Q: The target is a DUF4440 domain-containing protein from Cytophagia.

Target sequence: MNIVFMFKKRIMKNLLLTLACFCTTFYLMAQKADVNSLREAELNRFKIMVAQDGAGLDKVLHKDLVYIHSSGTQDTKASYIESIVSQKTIYAIIEPEEFTQRIYGNIGINTGIVNVTNKKDGAFLPVNRLKFTDVFIFENGRWQMVSWQSLKINK

Starting minibinder: QSIAQILKRMAEAQQELRELEREERANGDDGDDDGDEDAEKRRELIRQAKLELRFLRVQLERALEKAGLSFFFSQ

Folding the sequences together gives this model.
Amino acid sequence: MNIVFMFKKRIMKNLLLTLACFCTTFYLMAQKADVNSLREAELNRFKIMVAQDGAGLDKVLHKDLVYIHSSGTQDTKASYIESIVSQKTIYAIIEPEEFTQRIYGNIGINTGIVNVTNKKDGAFLPVNRLKFTDVFIFENGRWQMVSWQSLKINK
Amino acid sequence: QSIAQILKRMAEAQQELRELEREERANGDDGDDDGDEDAEKRRELIRQAKLELRFLRVQLERALEKAGLSFFFSQ
């Protein structure tokens, strides 16, 4: 057996093993139920709401969603998506002030303050400043929101 | 709503904002206009036009993401 052929075969094997290790590590790190991914999931959900993206909402909202508005009215996943896609409710600007994350196994909780500007009848309404708590569940490699509740901060 | 439609709406809002801001600068030379109903309406329209551009920017970013073009237009 030629020594040069054995050496080239060994280099190729080591290169393939190195690539496999890197790909495995990258794959595992991309699927985490942690504070950073939970925060990113929330910020992405706000963007999807403003974009009026029904398909995006279908992905980020859990099938068992309970959405409690600051008015006390309640939506399911289906009625919430329909209200946005039909433009019955227009979330035009969503700006979080501060919010924190808490992780309990596959359950993530955001709590904080968000400023919401709705658009109605062609006009942007005054900012609605909300204190909120919501709950996400991490399943199948992603976060989905299962519960939202907010209240107005009167000042 | 297509990317072209969003860009058209942004151009219209930008033009309206430029016209309103030109009027605002022209009226600033006449001294105190506190309580002037027309000046207050113009400033509200300026605020509304700025909000429209922010709203449309999110629409554009999402539309570009869906089309695979977000790398060329991200901030």

A: All structures and outcomes here are computed predictions, with no experimental measurement behind them.

Q: In the binder's second helix, R54 rests against the target's I93 and forms a salt bridge with its E95. What does R54Y do?

A: Predicted affinity falls, and no reliable binding pose emerges. Tyrosine cannot supply a positive charge for E95, which is the likely cost.

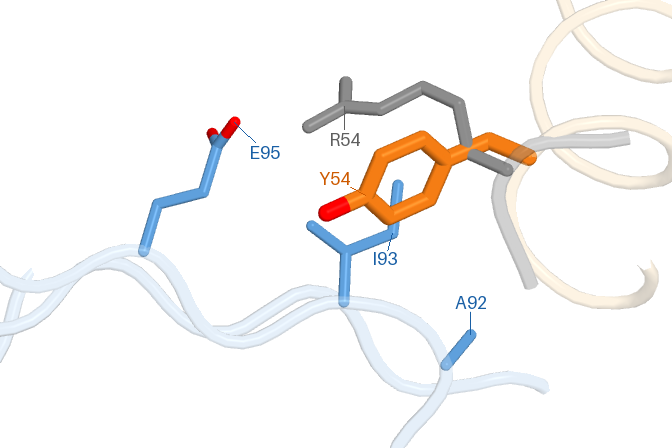
R54Y near the target's A92, I93 and E95, with the old side chain gray, the new one orange and target residues blue. These views use one predicted model apiece and draw its polar contacts as dashes; a bond that most other predictions lack is treated as absent in the text.

Q: On the same helix, F55 lies against the target's V50, I90, A92 and F124, and V58 meets V50. What about F55Q with V58M?

A: The pair comes out behind in the prediction. Q55 hydrogen-bonds to the backbone of A92 and touches A92, I93 and F124, while M58 meets I93. Neither reaches V50, and the binder's E52 loses its salt bridge to the target's K119. Poorer cover of a hydrophobic patch may be responsible, though the replacements cannot be judged separately.

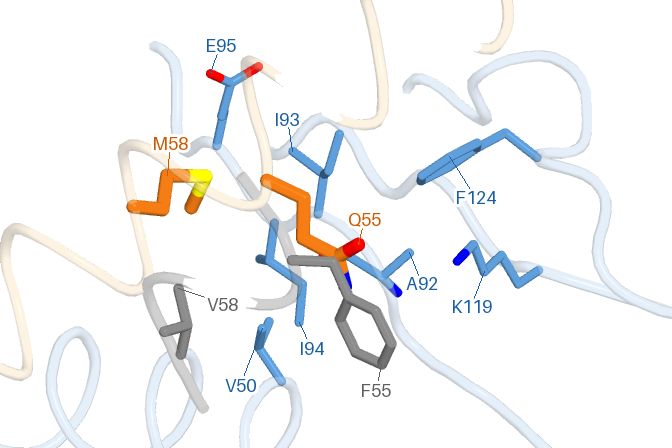
F55Q and V58M with the target's V50, A92, I93 and F124.

Q: The binder's L51, also in the second helix, nestles against the target's I93 and F124. How does L51F fare?

A: It scores far below the baseline, still the starting design, and the pose is uncertain. A rigid ring may be too bulky for the space leucine fills.

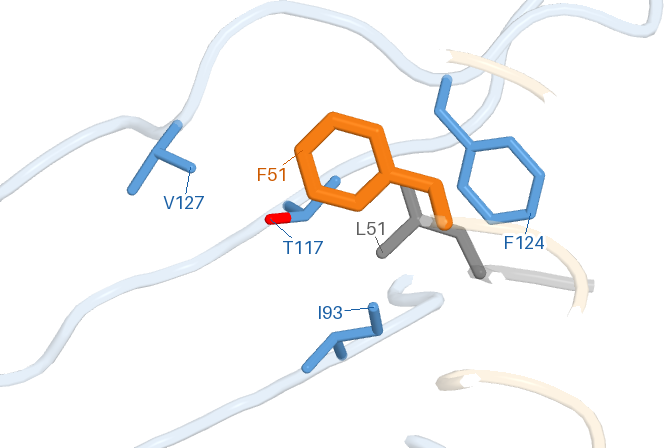
L51F beside the target's I93 and F124.

Q: Farther along that helix, A67 makes no lasting contact with the target. What happens with A67S?

A: Predicted affinity drops. Serine makes no lasting contact either, so the interface offers no explanation, although serine generally favors helices less than alanine does.

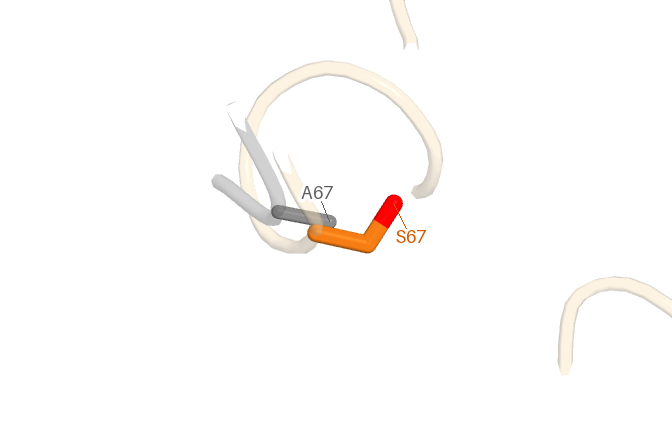
A67S, with no target residue near enough to draw.

Q: The binder's E52 pairs with the target's K119 and leans on its F124. What comes of E52L?

A: The design falls far behind in the prediction, without a dependable pose. Leucine could still offer a hydrophobic surface to F124, so the missing negative charge is the probable cause.

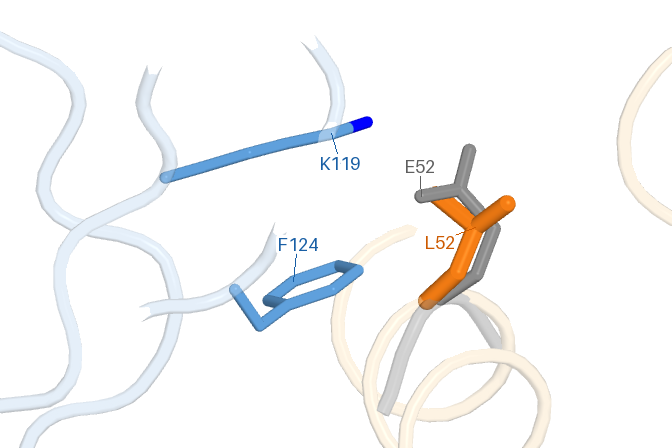
E52L laid onto the earlier pose, near the target's K119 and F124.

Q: Back at the binder's R54, which contacts the target's I93 and E95, what does R54A give?

A: Predicted affinity falls sharply, and the binder cannot be placed with confidence. Alanine has neither the charge for E95 nor the long chain to lie along I93, and both may matter.

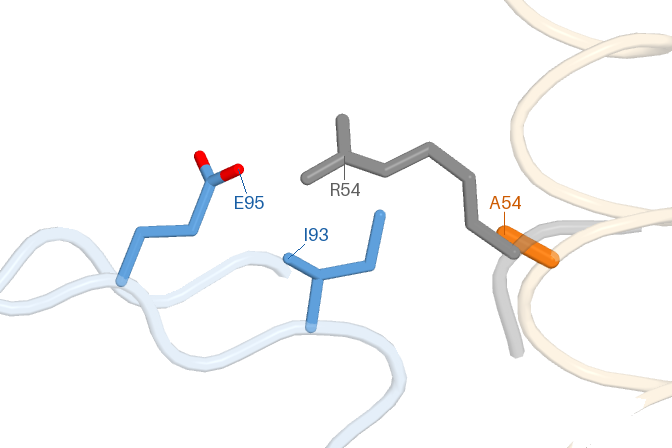
R54A near the target's I93 and E95.

Q: In the binder's first helix, R9 sits close to the target's K119, another positive charge. And R9K?

A: It scores about level with the baseline, which is retained. K9 has no persistent target contact, so any repulsion from arginine seems to count for little.

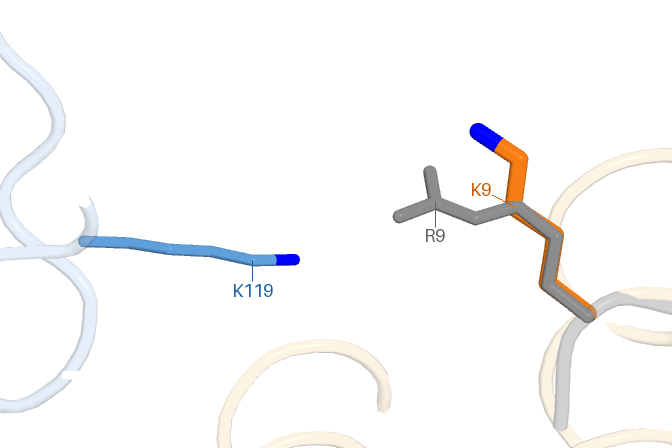
R9K and the target's K119.

Q: The binder's F55 covers the target's V50, I90, A92 and F124, with V58 also on V50. What about F55Y with V58A?

A: Predicted affinity rises, and this design becomes the baseline. Y55 keeps the ring's contacts and adds a hydrogen bond to the target's Q52, while A58 only grazes V50. The binder's R62 also stops packing against the target's D53, though their salt bridge remains. The new bond or the smaller neighbor could be helping, but this design cannot tell them apart.

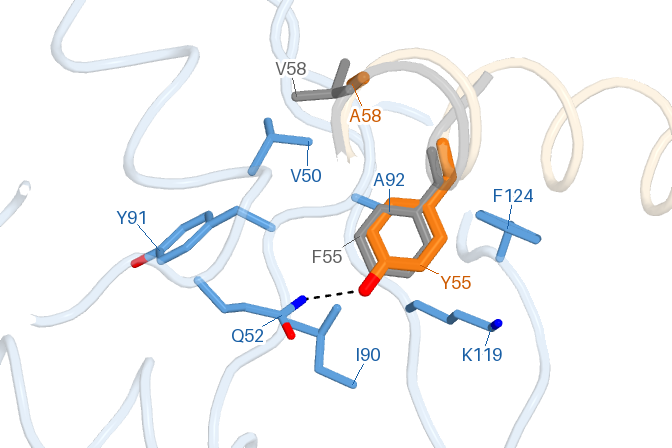
F55Y and V58A with the target's V50, Q52, I90, A92 and F124.

Q: The binder's L51 touches the target's I93 and F124, and E52 contacts K119 and F124. How do L51F and E52K do together?

A: They score far below the new baseline and yield no trustworthy pose. L51F was already damaging alone. Lysine would be expected to repel K119, but its share of the loss is unknown.

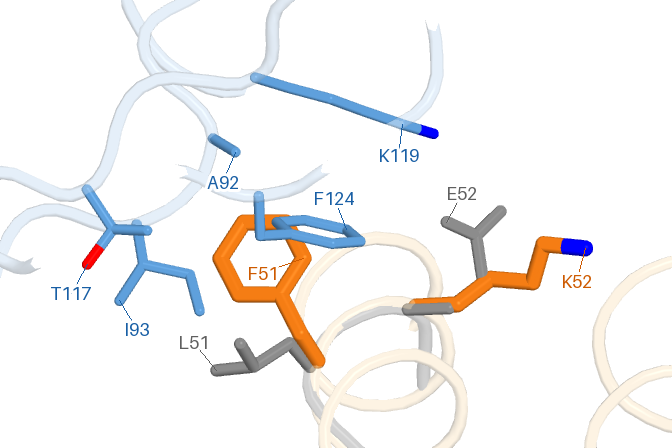
L51F and E52K laid onto the earlier pose, near the target's I93, K119 and F124.

Q: In the binder's second helix, Q48 rests on the target's F124 and hydrogen-bonds to its backbone. What does Q48Y do?

A: Predicted affinity drops steeply, and no convincing pose is found. Tyrosine probably cannot reproduce the amide's bond and may crowd this target loop.

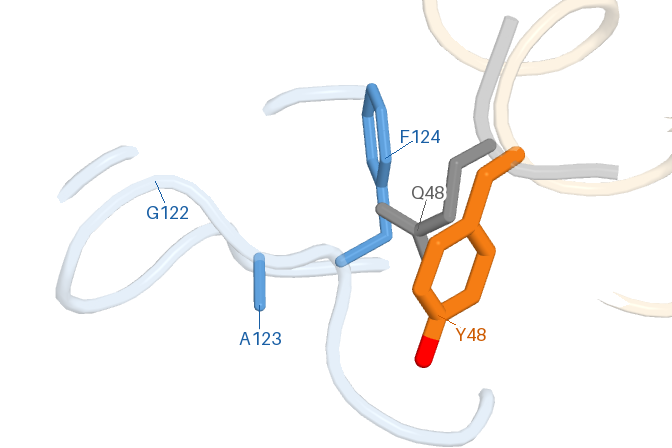
Q48Y beside the target's G122, A123 and F124.

Q: Suppose Q48E replaces that F124 contact, along with K66R, where the binder's lysine lies against the target's D53 in a salt bridge?

A: This comes out far behind in the prediction, with the pose unresolved. Arginine keeps the positive charge, whereas glutamate loses the amide's ability to donate a hydrogen bond. That makes Q48E the likelier cause, though neither replacement is tested alone.

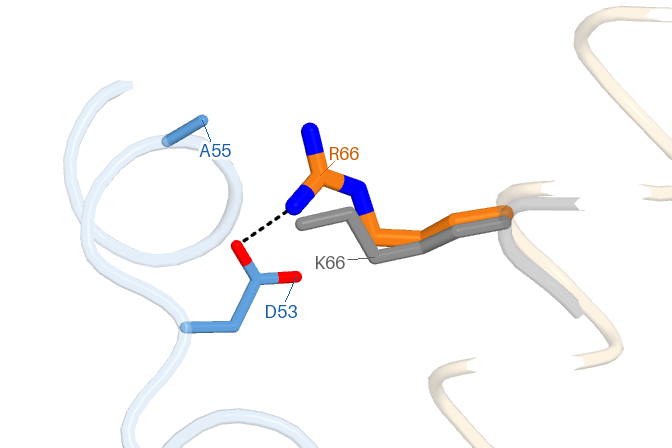
K66R near the target's D53 and A55.

Q: The binder's R54 contacts the target's I93 and E95, while Y55 covers V50, I90, A92 and F124 and bonds to Q52. What about R54K with Y55W?

A: Predicted affinity is essentially unchanged, and the baseline stays. K54 preserves both the I93 contact and the salt bridge. W55 hydrogen-bonds to the backbone of V50 and touches I90, A92, K119 and F124, while the binder's Q59 loses its hold on the target's V50 and A51. Keeping a positive charge and an aromatic ring seems sufficient, although opposing effects could be cancelling.

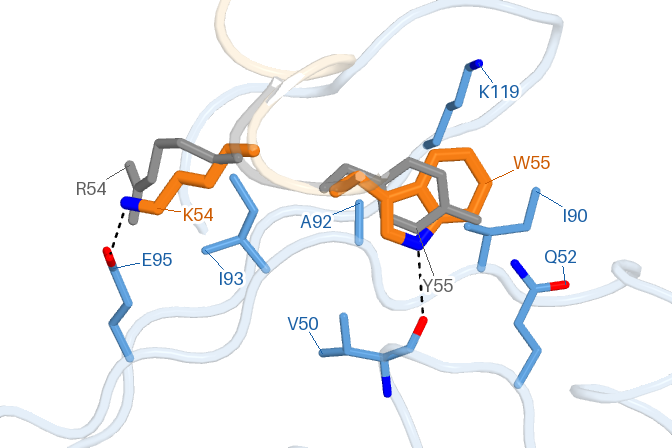
Y55W and R54K with the target's V50, I90, A92, I93, E95 and K119.

Q: Later in the second helix, R62 lies on the target's I48 and A51 and forms a salt bridge with D53. How does R62Y fare?

A: It comes out ahead in the prediction and is carried forward as the baseline. Y62 spreads over K47, I48, A51 and D53 and hydrogen-bonds to D53. The binder's Q59 no longer touches A51, and K66 packs less against D53 but keeps its salt bridge. A broad ring with a polar tip seems to suit this partly hydrophobic surface better than arginine.

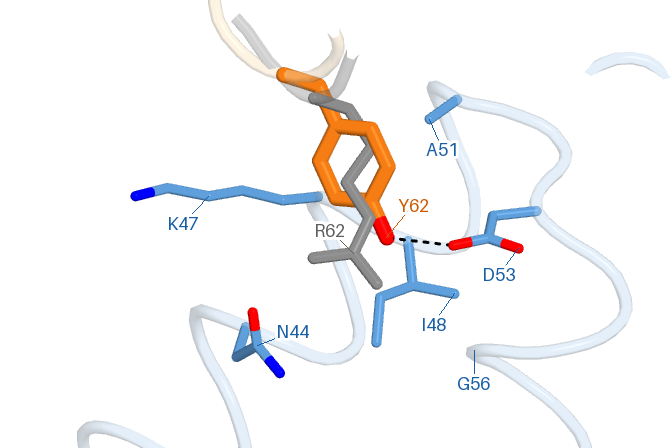
R62Y with the target's K47, I48, A51 and D53.

Q: The binder's Q48 now touches the target's A123 as well as F124, and still bonds to the F124 backbone. What does Q48V give?

A: Predicted affinity falls. V48 retains only the packing on F124, and the binder's Y55 gains contact with the target's K119. Valine's side chain cannot hydrogen-bond, which supports the idea that glutamine's amide matters.

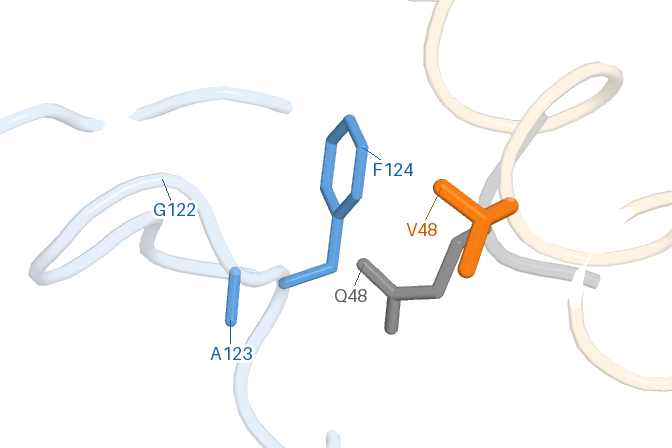
Q48V beside the target's G122, A123 and F124.

Q: In this baseline, Y55 sits on the target's V50, A92 and F124 and bonds to Q52. What happens with Y55A?

A: The design scores below the baseline. The binder's A55 reaches only F124, so the loss probably comes from leaving V50 and A92 without the ring.

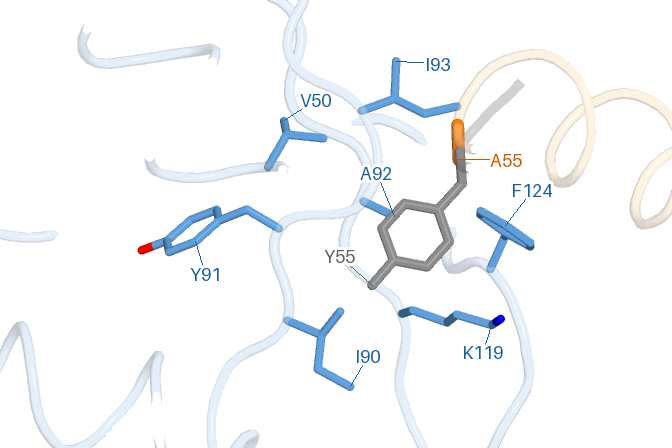
Y55A with the target's V50, I90, A92 and F124.

Q: And Y55F, starting from those same tyrosine contacts?

A: The prediction hardly moves, so Y55 stays. F55 covers the target's V50, I90, A92 and F124 without bonding to Q52. The ring appears to matter more than the hydroxyl. V58A may therefore have contributed to the earlier gain, though it is never tested alone.

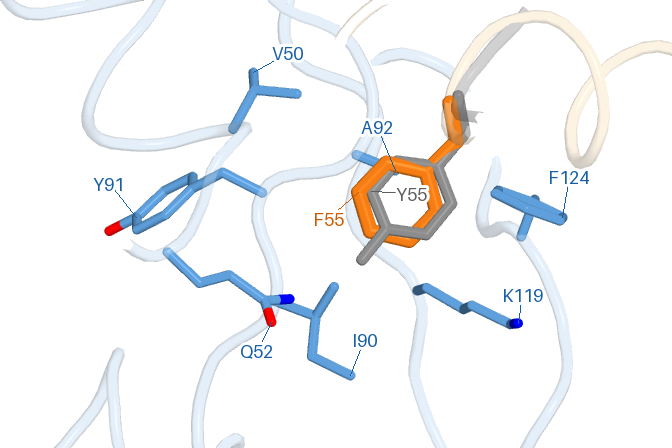
Y55F with the target's V50, Q52, I90, A92 and F124.

Q: The binder's Y62 spans the target's K47, I48, A51 and D53, with a hydrogen bond to D53. What about Y62A?

A: Predicted affinity declines. A62 touches only A51, and the binder's Y55 shifts from the target's V50 to I90. Losing both the broad packing and the bond is the likely reason.

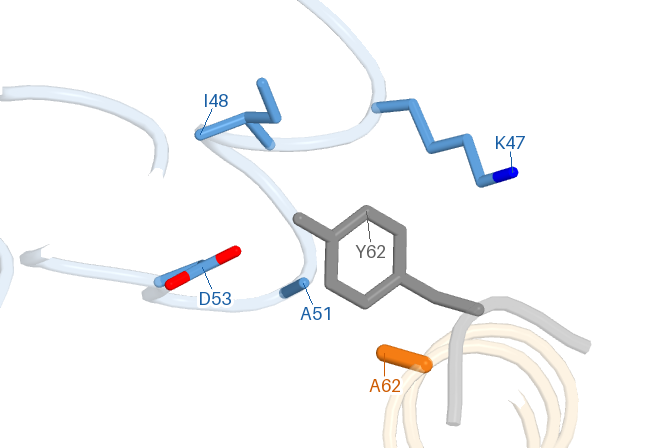
Y62A with the target's K47, I48, A51 and D53.

Q: The binder's L51 now rests just on the target's F124. What does L51W do?

A: It lands far behind in the prediction. The binder adopts a different pose, with W51 against the target's I48, D53 and G56 and hydrogen-bonded to D53. As with phenylalanine, the ring probably does not fit the original site.

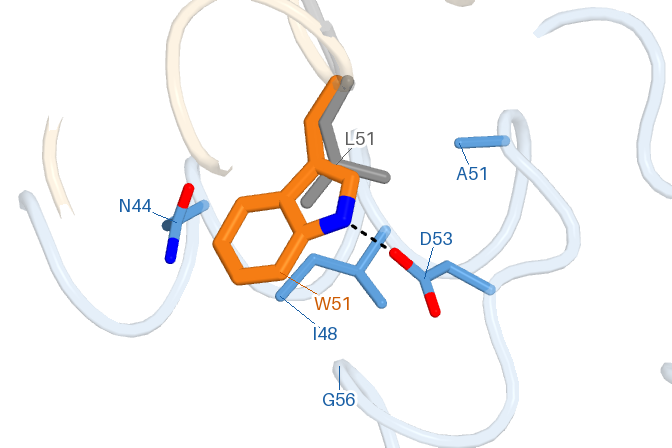
L51W with the old binder laid onto the new pose, near the target's I48, D53 and G56.

Q: What if Y62M replaces the binder's tyrosine lying across the target's K47, I48, A51 and D53?

A: Predicted affinity falls a long way. M62 touches only A51 and has no bond to D53, so a flexible hydrophobic chain seems a poor substitute for tyrosine. The contacts do not explain why the drop exceeds alanine's.

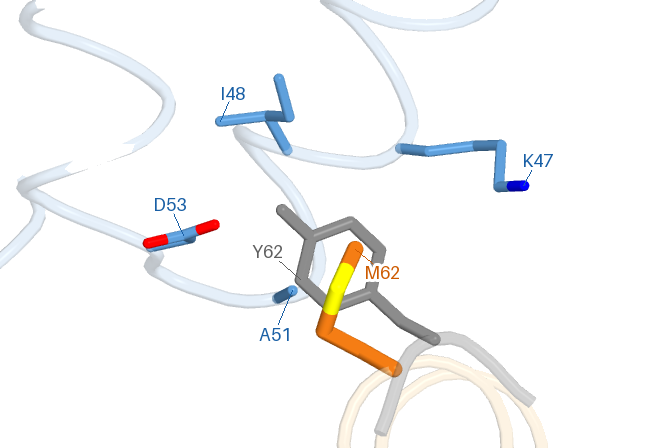
Y62M with the target's K47, I48, A51 and D53.

Q: Which design is best overall?

A: The one carrying F55Y, V58A and R62Y. It scores far above the start, and its predicted interface is confident.

Final sequence: QSIAQILKRMAEAQQELRELEREERANGDDGDDDGDEDAEKRRELIRQAKLELRYLRAQLEYALEKAGLSFFFSQ

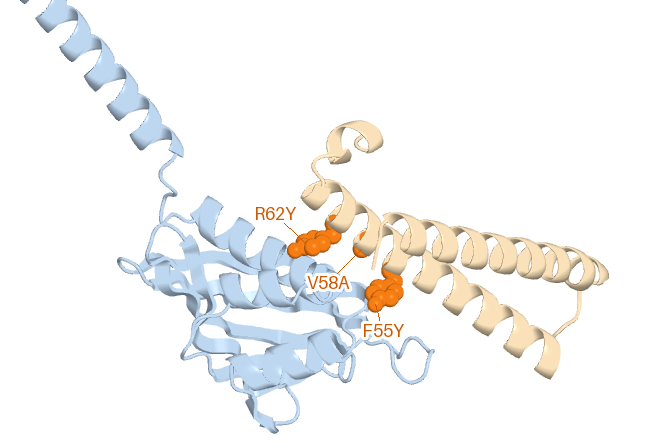
The final complex, with the target pale blue, the binder pale orange and the side chains that differ from the start as orange spheres.

Q: What does this target want from a binder?

A: The predictions favor an interface carried by the binder's second helix. Around the target's F124, they favor glutamine at binder position 48 for the backbone hydrogen bond, leucine at 51, and a negative charge at 52 to pair with K119. Position 54 suits a long, positive side chain that lies on I93 and reaches E95.

Position 55 does best with an aromatic ring over the target's V50, A92 and F124, and alanine is acceptable nearby at 58. Tyrosine is preferred at 62, covering the target's K47, I48 and A51 and bonding to D53, which also pairs with the binder's K66.

The predictions argue against bulky rings at 48 or 51, removing the charges at 52 or 54, trading the rings at 55 or 62 for small or flexible side chains, and serine at 67.